# Substitutions in a minibinder against a HIRAN domain-containing protein

Target, a HIRAN domain-containing protein: MDSQYWVVGAMFGGHEDQLATFLRRGYWYCWDPKENKEIPQAAQNLFPKMKAGDRIAVKKMLGTGSRNIAIRAIGVITEVELNEWRVYVRWLVDDLQREVPIKGCMGSIHGPFEPSDWRDSVFSI

Starting binder: SHVANLRRIVADAPEEIREAVRAYVATGDFTEAYDLMIEEGEDELIDRLSELIMRYNRENGNF

Here is the predicted structure of the unmutated complex.
Amino acid sequence: MDSQYWVVGAMFGGHEDQLATFLRRGYWYCWDPKENKEIPQAAQNLFPKMKAGDRIAVKKMLGTGSRNIAIRAIGVITEVELNEWRVYVRWLVDDLQREVPIKGCMGSIHGPFEPSDWRDSVFSI
Amino acid sequence: SHVANLRRIVADAPEEIREAVRAYVATGDFTEAYDLMIEEGEDELIDRLSELIMRYNRENGNF
């Protein structure tokens, strides 16, 4: 069974960067229950496809005019908690600032990505 | 609305691009439309759509 490859966001509500918390606590979630917001339809469609063994990379948007995103962390999903919209992650690289082309990754969760030079550029360790 | 704004921005774009934006609306996945606009050299459309989508995602979730 081939691992899937996911690119996700960590900037909630446009103002809360959760990456430090995710790294410290060993998880990622696509929806913060403290925000009391509805989960976007795209995330509802994609999150259920994530599974243990998959790779996850956290991006940061670089702002207007950039054609790149920054990859800040890469990990392996160890467990999925679907009811909490959360995955537990063994973070492998947590001090990364690797710029790659955006490839349309402007939302909370993107993938799974097929093999490509771009995927290799994101996930190389 | 977000959808109305997207359609307004691409109203005069080629059908292939309008079709790709409709696919984004249906799926939430912008990668195919982005790749197409890069290939076609549509820098102004990329800038305008990216700004709109980033603003929408900022207001409605994480990004």
């Amino acid at each position: 069974m081939d691992s899937q490859y996911w690119v996700v966001g960590a900037m909630f509500g446009g103002h809360e960067d959760q990456l430090a918390t995710f790294l410290r606590r060993g998880y990622w979630y696509c929806w913060d229950p403290k925000e009391n917001k509805e989960i976007p339809q795209a995330a509802q469609n994609l999150f259920p496809k994530m599974k243990a063994g998959d790779r996850i990379a956290v991006k940061k948007m670089l702002g207007t005019g950039s054609r790149n995103i920054a990859i800040r962390a890469i990990g392996v999903i160890t467990e999925v908690e679907l009811n909490e919209w959360r995955v537990y992650v063994r973070w492998l690289v947590d001090d990364l600032q690797r710029e790659v082309p955006i490839k349309g990754c402007m939302g909370s969760i993107h993938g799974p990505f097929e093999p490509s030079d771009w995927r290799d550029s994101v996930f190389s360790i | 609305s977000h959808v109305a704004n997207l359609r307004r921005i691409v109203a005069d774009a080629p059908e292939e691009i309008r079709e790709a934006v409709r696919a984004y609306v249906a799926t939430g996945d912008f990668t195919e439309a982005y790749d197409l606009m890069i290939e076609e050299g549509e820098d102004e459309l990329i800038d305008r759509l990216s700004e709109l989508i980033m603003r929408y995602n900022r207001e409605n979730g994480n990004f």

All structures and effects on binding were computed, not measured.

## 1. H2F and F63I

According to the prediction, H2F with F63I made the binder better at holding the target. Position 2, in helix 1, made no steady target contact with either side chain. At the C-terminus, Ile63 kept the backbone hydrogen bond to target Met11 and the packing against Gly107. It gave up packing against target Met11 and Met61, but met Gly14 and bonded to Lys59 through its backbone.

Elsewhere, binder Thr31 gained a hydrogen bond to the target Lys103 backbone, while binder Asn57 and Glu59 lost theirs to target Met106 and Lys37, respectively. Neither substitution could be credited alone. This variant became the template, the best design so far and the basis for further substitutions.

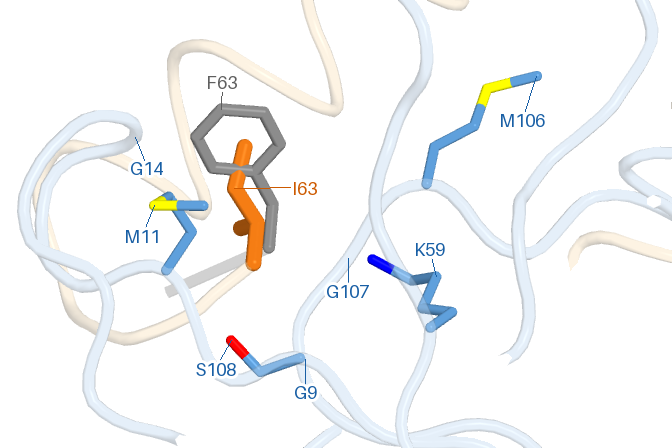
F63I near target Met11, Gly14, Lys59 and Gly107, with the old side chain gray, the new one orange and target residues blue. In every panel, a dashed line is a polar contact in that particular model; the text counts only contacts that most of the models share.

## 2. D29T

Introduced into the template, D29T gave an improved predicted affinity. Asp29, in a binder loop, had no lasting contact, whereas Thr29 hydrogen-bonded to the backbone of target Gly111. Binder Thr31 also gained packing against target Phe113, and binder Asn57 formed hydrogen bonds with target Ser108. A neutral hydroxyl may suit this stretch of backbone better than a carboxylate, which is costly to remove from water. D29T was carried forward.

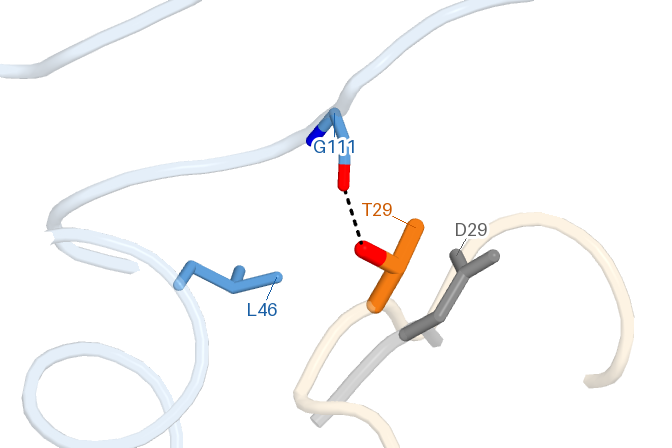
D29T with target Leu46 and Gly111.

## 3. Y34Q and I46A

Following Y34Q and I46A, the modelled complex was far less stable, and the binder could not be placed reliably. Binder Tyr34 had rested against target Ile102, Lys103, Gly104 and Met106, while binder Ile46 only grazed target Arg67. Glutamine may cover that surface poorly compared with an aromatic ring, and alanine may loosen the binder's own packing, but the effects were not separated.

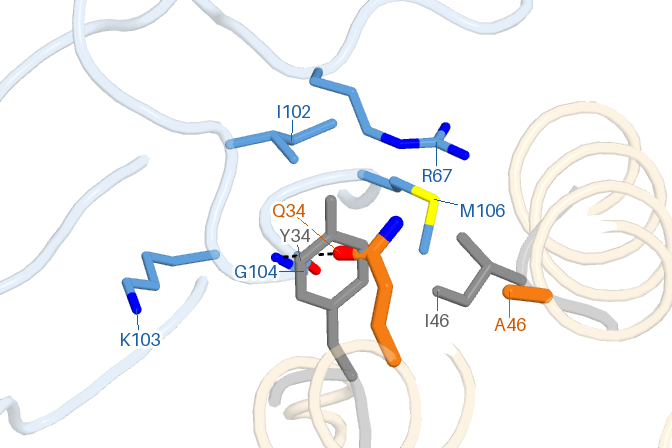
Y34Q and I46A with target Arg67, Ile102, Lys103, Gly104 and Met106.

## 4. D47E

In simulations of the complex, the D47E variant was predicted to bind far less favorably than the template. Asp47, in binder helix 4, had formed a salt bridge with target Arg67, and the variant yielded no dependable binding geometry. Since the charge was unchanged, side-chain length probably mattered here.

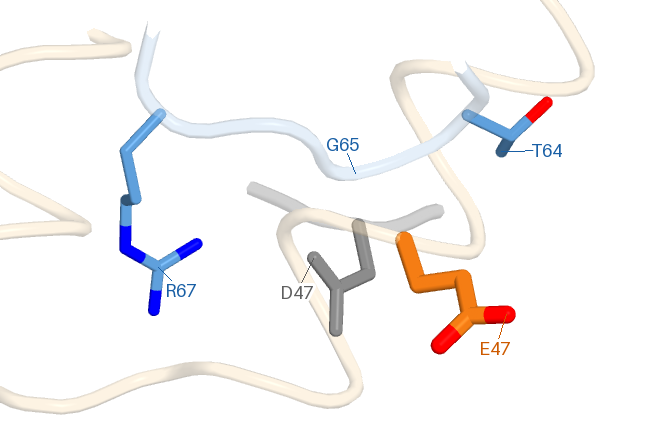
D47E with target Thr64, Gly65 and Arg67.

## 5. G28A

G28A was predicted to make the binder much worse at holding the target. Gly28, in a binder loop, had lightly touched target Ala42, Asn45, Leu46 and Ile109. An added methyl group might crowd this approach or disfavor a turn accessible to glycine, although the variant's placement was too uncertain to tell.

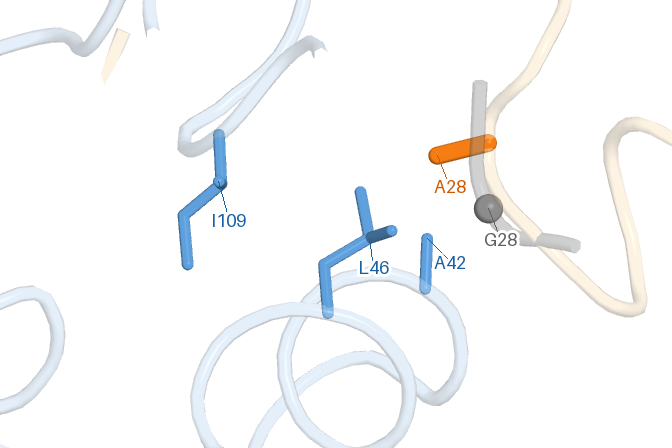
G28A with target Ala42, Leu46 and Ile109.

## 6. D43T and E59D

Introduced together, D43T and E59D left the predicted affinity about the same. Binder position 43 lost its salt bridge with target Arg67, and binder position 59 lacked the backbone hydrogen bond to target Lys37 seen in some earlier models. Only glancing contacts remained, suggesting that these interactions contributed little overall. The template was retained.

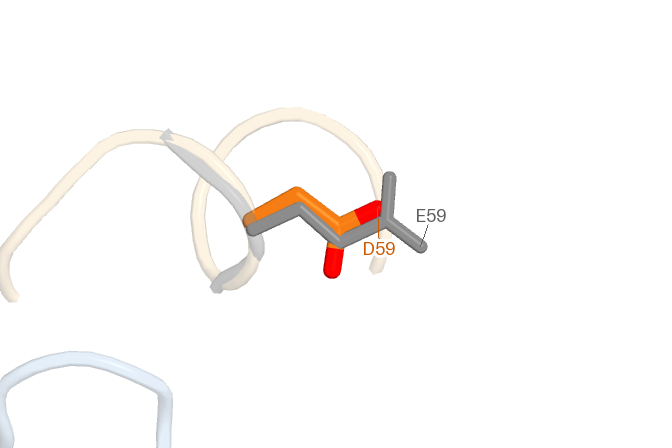
E59D, with no target residue close enough to be drawn.

## 7. Y56I

Following Y56I, the computed complex was much less stable, with no well-defined arrangement. Tyr56, in binder helix 4, had lain against target Pro40. Aromatic rings pair well with proline, and a shorter, branched isoleucine probably could not supply the same flat face.

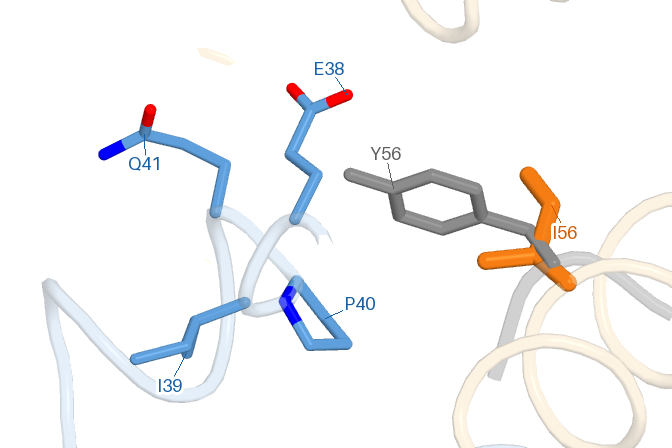
Y56I, laid onto the template's pose, with target Glu38, Ile39, Pro40 and Gln41.

## 8. F30V

In simulations, the F30V variant was computed to bind far less favorably than the template. Phe30, in binder helix 3, had packed against target Met106, as did binder Tyr34. No reliable complex emerged, but valine was plausibly too small to fill the space beside the methionine.

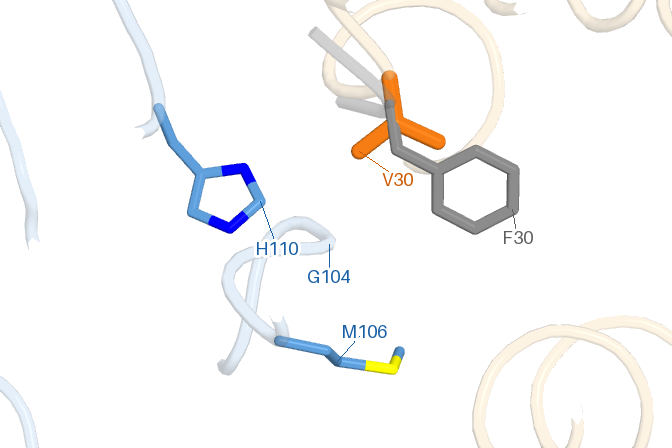
F30V with target Gly104, Met106 and His110.

## 9. T31M and N62Y

According to the prediction, T31M with N62Y left the binder far worse at holding the target, and its position was unresolved. Binder Thr31 had hydrogen-bonded to the target Lys103 backbone and contacted Phe113. Binder Asn62 had nestled against target Gly9 through Phe12, bonding to Tyr29, Cys30 and Ser108. Either larger side chain could have disrupted a close polar fit.

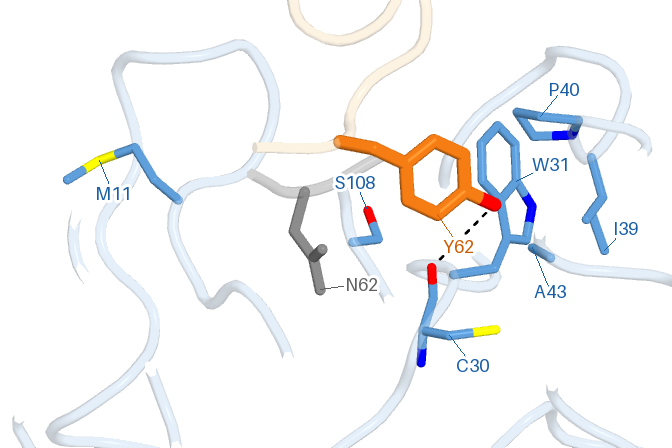
N62Y with target Met11, Cys30, Trp31, Pro40 and Ser108.

## 10. D43Y and N62F

Introduced into the template, D43Y and N62F compromised the predicted affinity. Binder Tyr43 could not keep the salt bridge with target Arg67. Binder Phe62 still lay against target Ala10 through Phe12 and reached Gln18, but the hydrogen bonds to Tyr29 and Cys30 disappeared. Binder Tyr56 also left target Pro40, and binder Asn57 switched its bonding from target Ser108 to the Met106 backbone. Nonpolar packing may have been a poor exchange for polar contacts, though neither substitution was isolated.

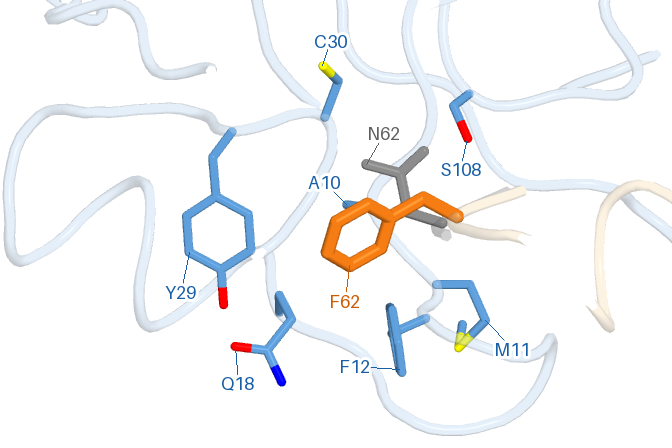
N62F with target Phe12, Gln18, Tyr29, Cys30 and Ser108.

## 11. G61A

Following G61A, the modelled complex was far less stable. Ala61, in the binder's terminal loop, kept the backbone hydrogen bond with target Gly13 and added packing against Cys30 and Pro40. However, binder Ser50 and Ile63 lost contact with target Met106, and binder Asn57 lost its bond to the target Ser108 backbone. Accommodating the methyl group apparently disturbed the surrounding interface.

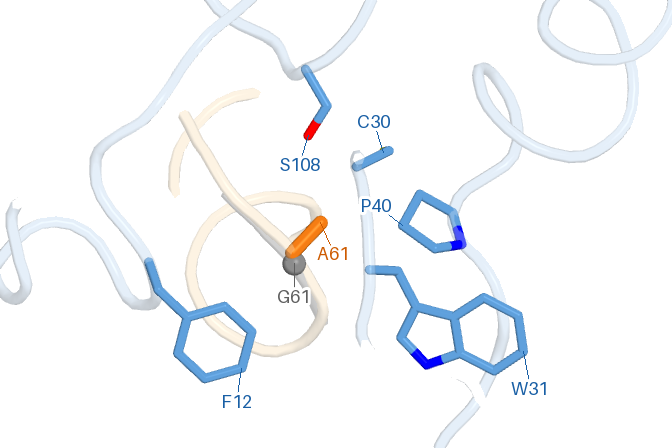
G61A with target Phe12, Cys30, Trp31, Pro40 and Ser108.

## 12. I38L

In the modelled complex, the I38L variant bound much less favorably than the template. Ile38, in binder helix 3, had only brushed target Arg67, and Leu38 made no persistent contact. Binder Thr31 lost its packing against target Phe113, and binder Asn57 again traded target Ser108 for the Met106 backbone. The effect therefore seemed indirect, perhaps transmitted through helix packing.

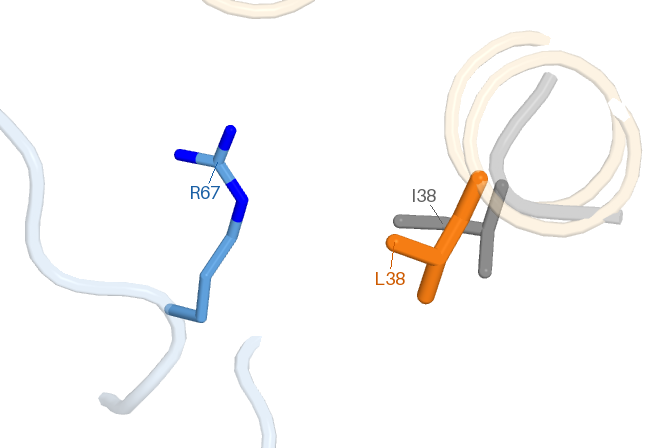
I38L with target Arg67.

## 13. T31R

The prediction was that T31R made the binder far worse at holding the target, with no trustworthy placement. Binder Thr31 had fitted against target Lys103 and Phe113 while bonding to the Lys103 backbone. Arginine was probably too long and may have been repelled by the lysine. A size limit would also fit the earlier variant containing T31M.

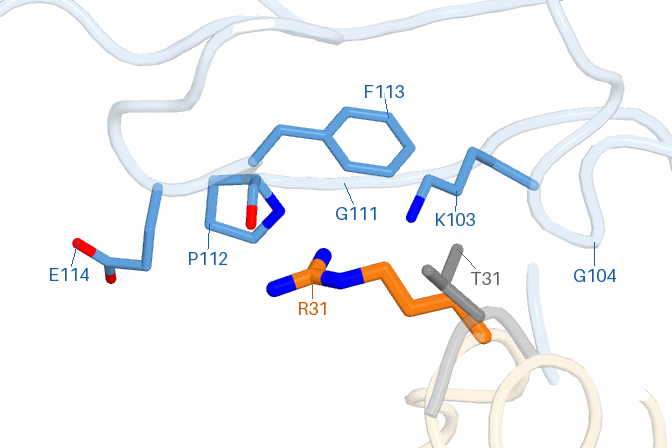
T31R, laid onto the template's pose, with target Lys103, Gly104, Phe113 and Glu114.

## 14. F30Y

Introduced into the binder, F30Y gave a reduced predicted affinity. Tyr30 kept the contact with target Met106 and added Gly104, but binder Asn57 lost its hydrogen bonds to target Ser108, and binder Ile63 left target Met106. Together with the larger loss for F30V, this suggested that the site preferred an aromatic ring without a hydroxyl.

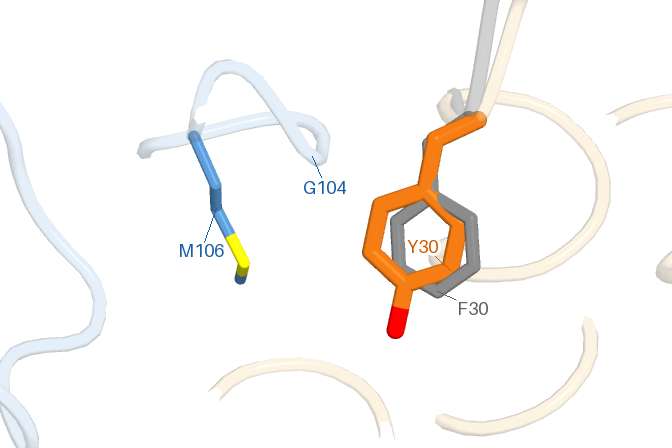
F30Y with target Gly104 and Met106.

## 15. N57E

Following N57E, the complex was predicted to be more stable. Glu57, in binder helix 4, preserved the contact with target Gly107 and the hydrogen bonds to Ser108, and also reached Pro40. Binder Ile63 regained target Gly14, although binder Met54 left target Met61 and binder Asn62 lost some contact with target Cys30. The longer side chain may have accepted hydrogen bonds more readily while adding packing surface. N57E joined the template.

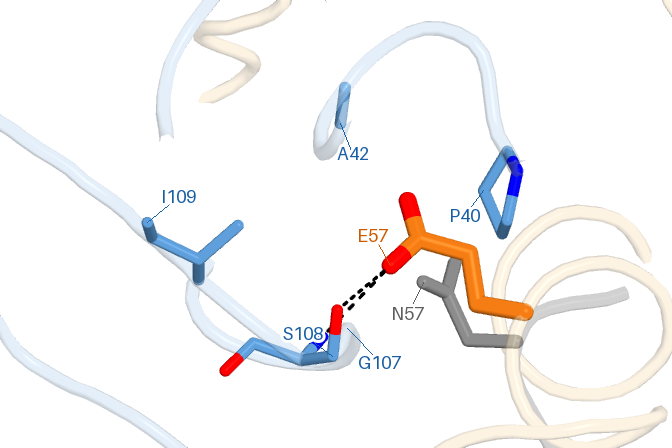
N57E with target Pro40, Gly107 and Ser108.

## 16. N5D and I38L

In simulations, the variant carrying N5D and I38L was predicted to bind more favorably than the template, and both substitutions were kept. Binder position 5, in helix 1, had no steady target contact before or after, and position 38 still only grazed target Arg67. The contacts did not explain the gain. Because I38L alone had been strongly unfavorable earlier, its effect may have depended on binder Asp5 or Glu57.

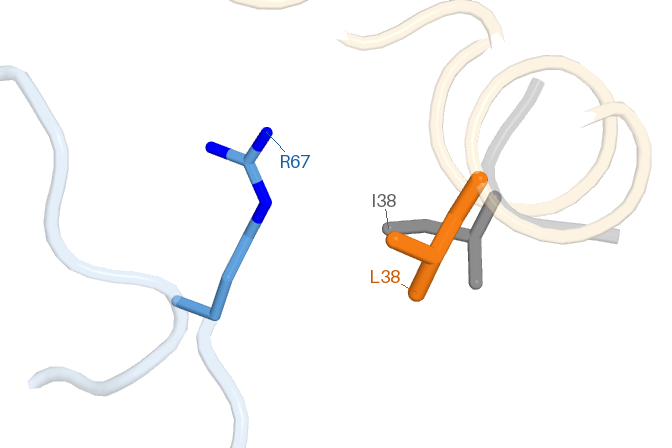
I38L beside target Arg67.

## Final design and interface preferences

The best design combined H2F, N5D, D29T, I38L, N57E and F63I, and was predicted to bind far better than the starting binder.

Final sequence: SFVADLRRIVADAPEEIREAVRAYVATGTFTEAYDLMLEEGEDELIDRLSELIMRYERENGNI

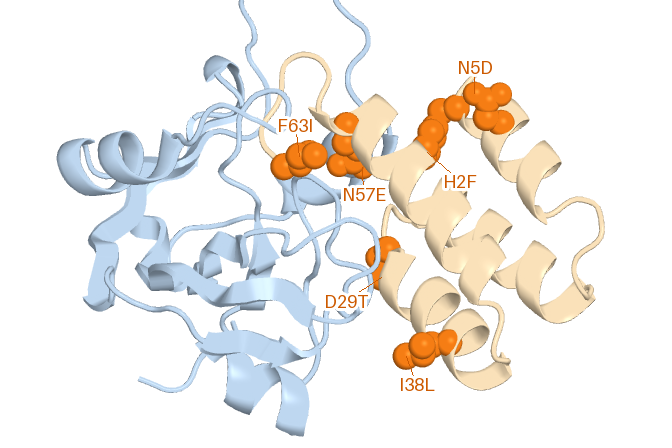
The whole final complex, with the target pale blue, the binder pale orange and side chains that differ from the start as orange spheres.

The predictions favored a binder that surrounded target Met106 with aromatic Phe30 and Tyr34, supported by Ser50, Ile53 and Met54. They favored small, hydrogen-bonding threonines at binder positions 29 and 31, an aromatic residue at 56, and glutamate at 57 to engage target Ser108. Binder Asp35 and Asp47 paired with target Lys103 and Arg67, respectively, while the binder's tail, including Asn62 and Ile63, bonded to the target backbone.

Binder positions 43 and 59 tolerated threonine and aspartate. The predictions disfavored alanine in place of Gly28 or Gly61, a longer acid at 47, valine or tyrosine at 30, long side chains at 31 and, less certainly, aromatic rings at 62. New local contacts were generally not enough when the bonds between binder position 57 and target Ser108 were lost.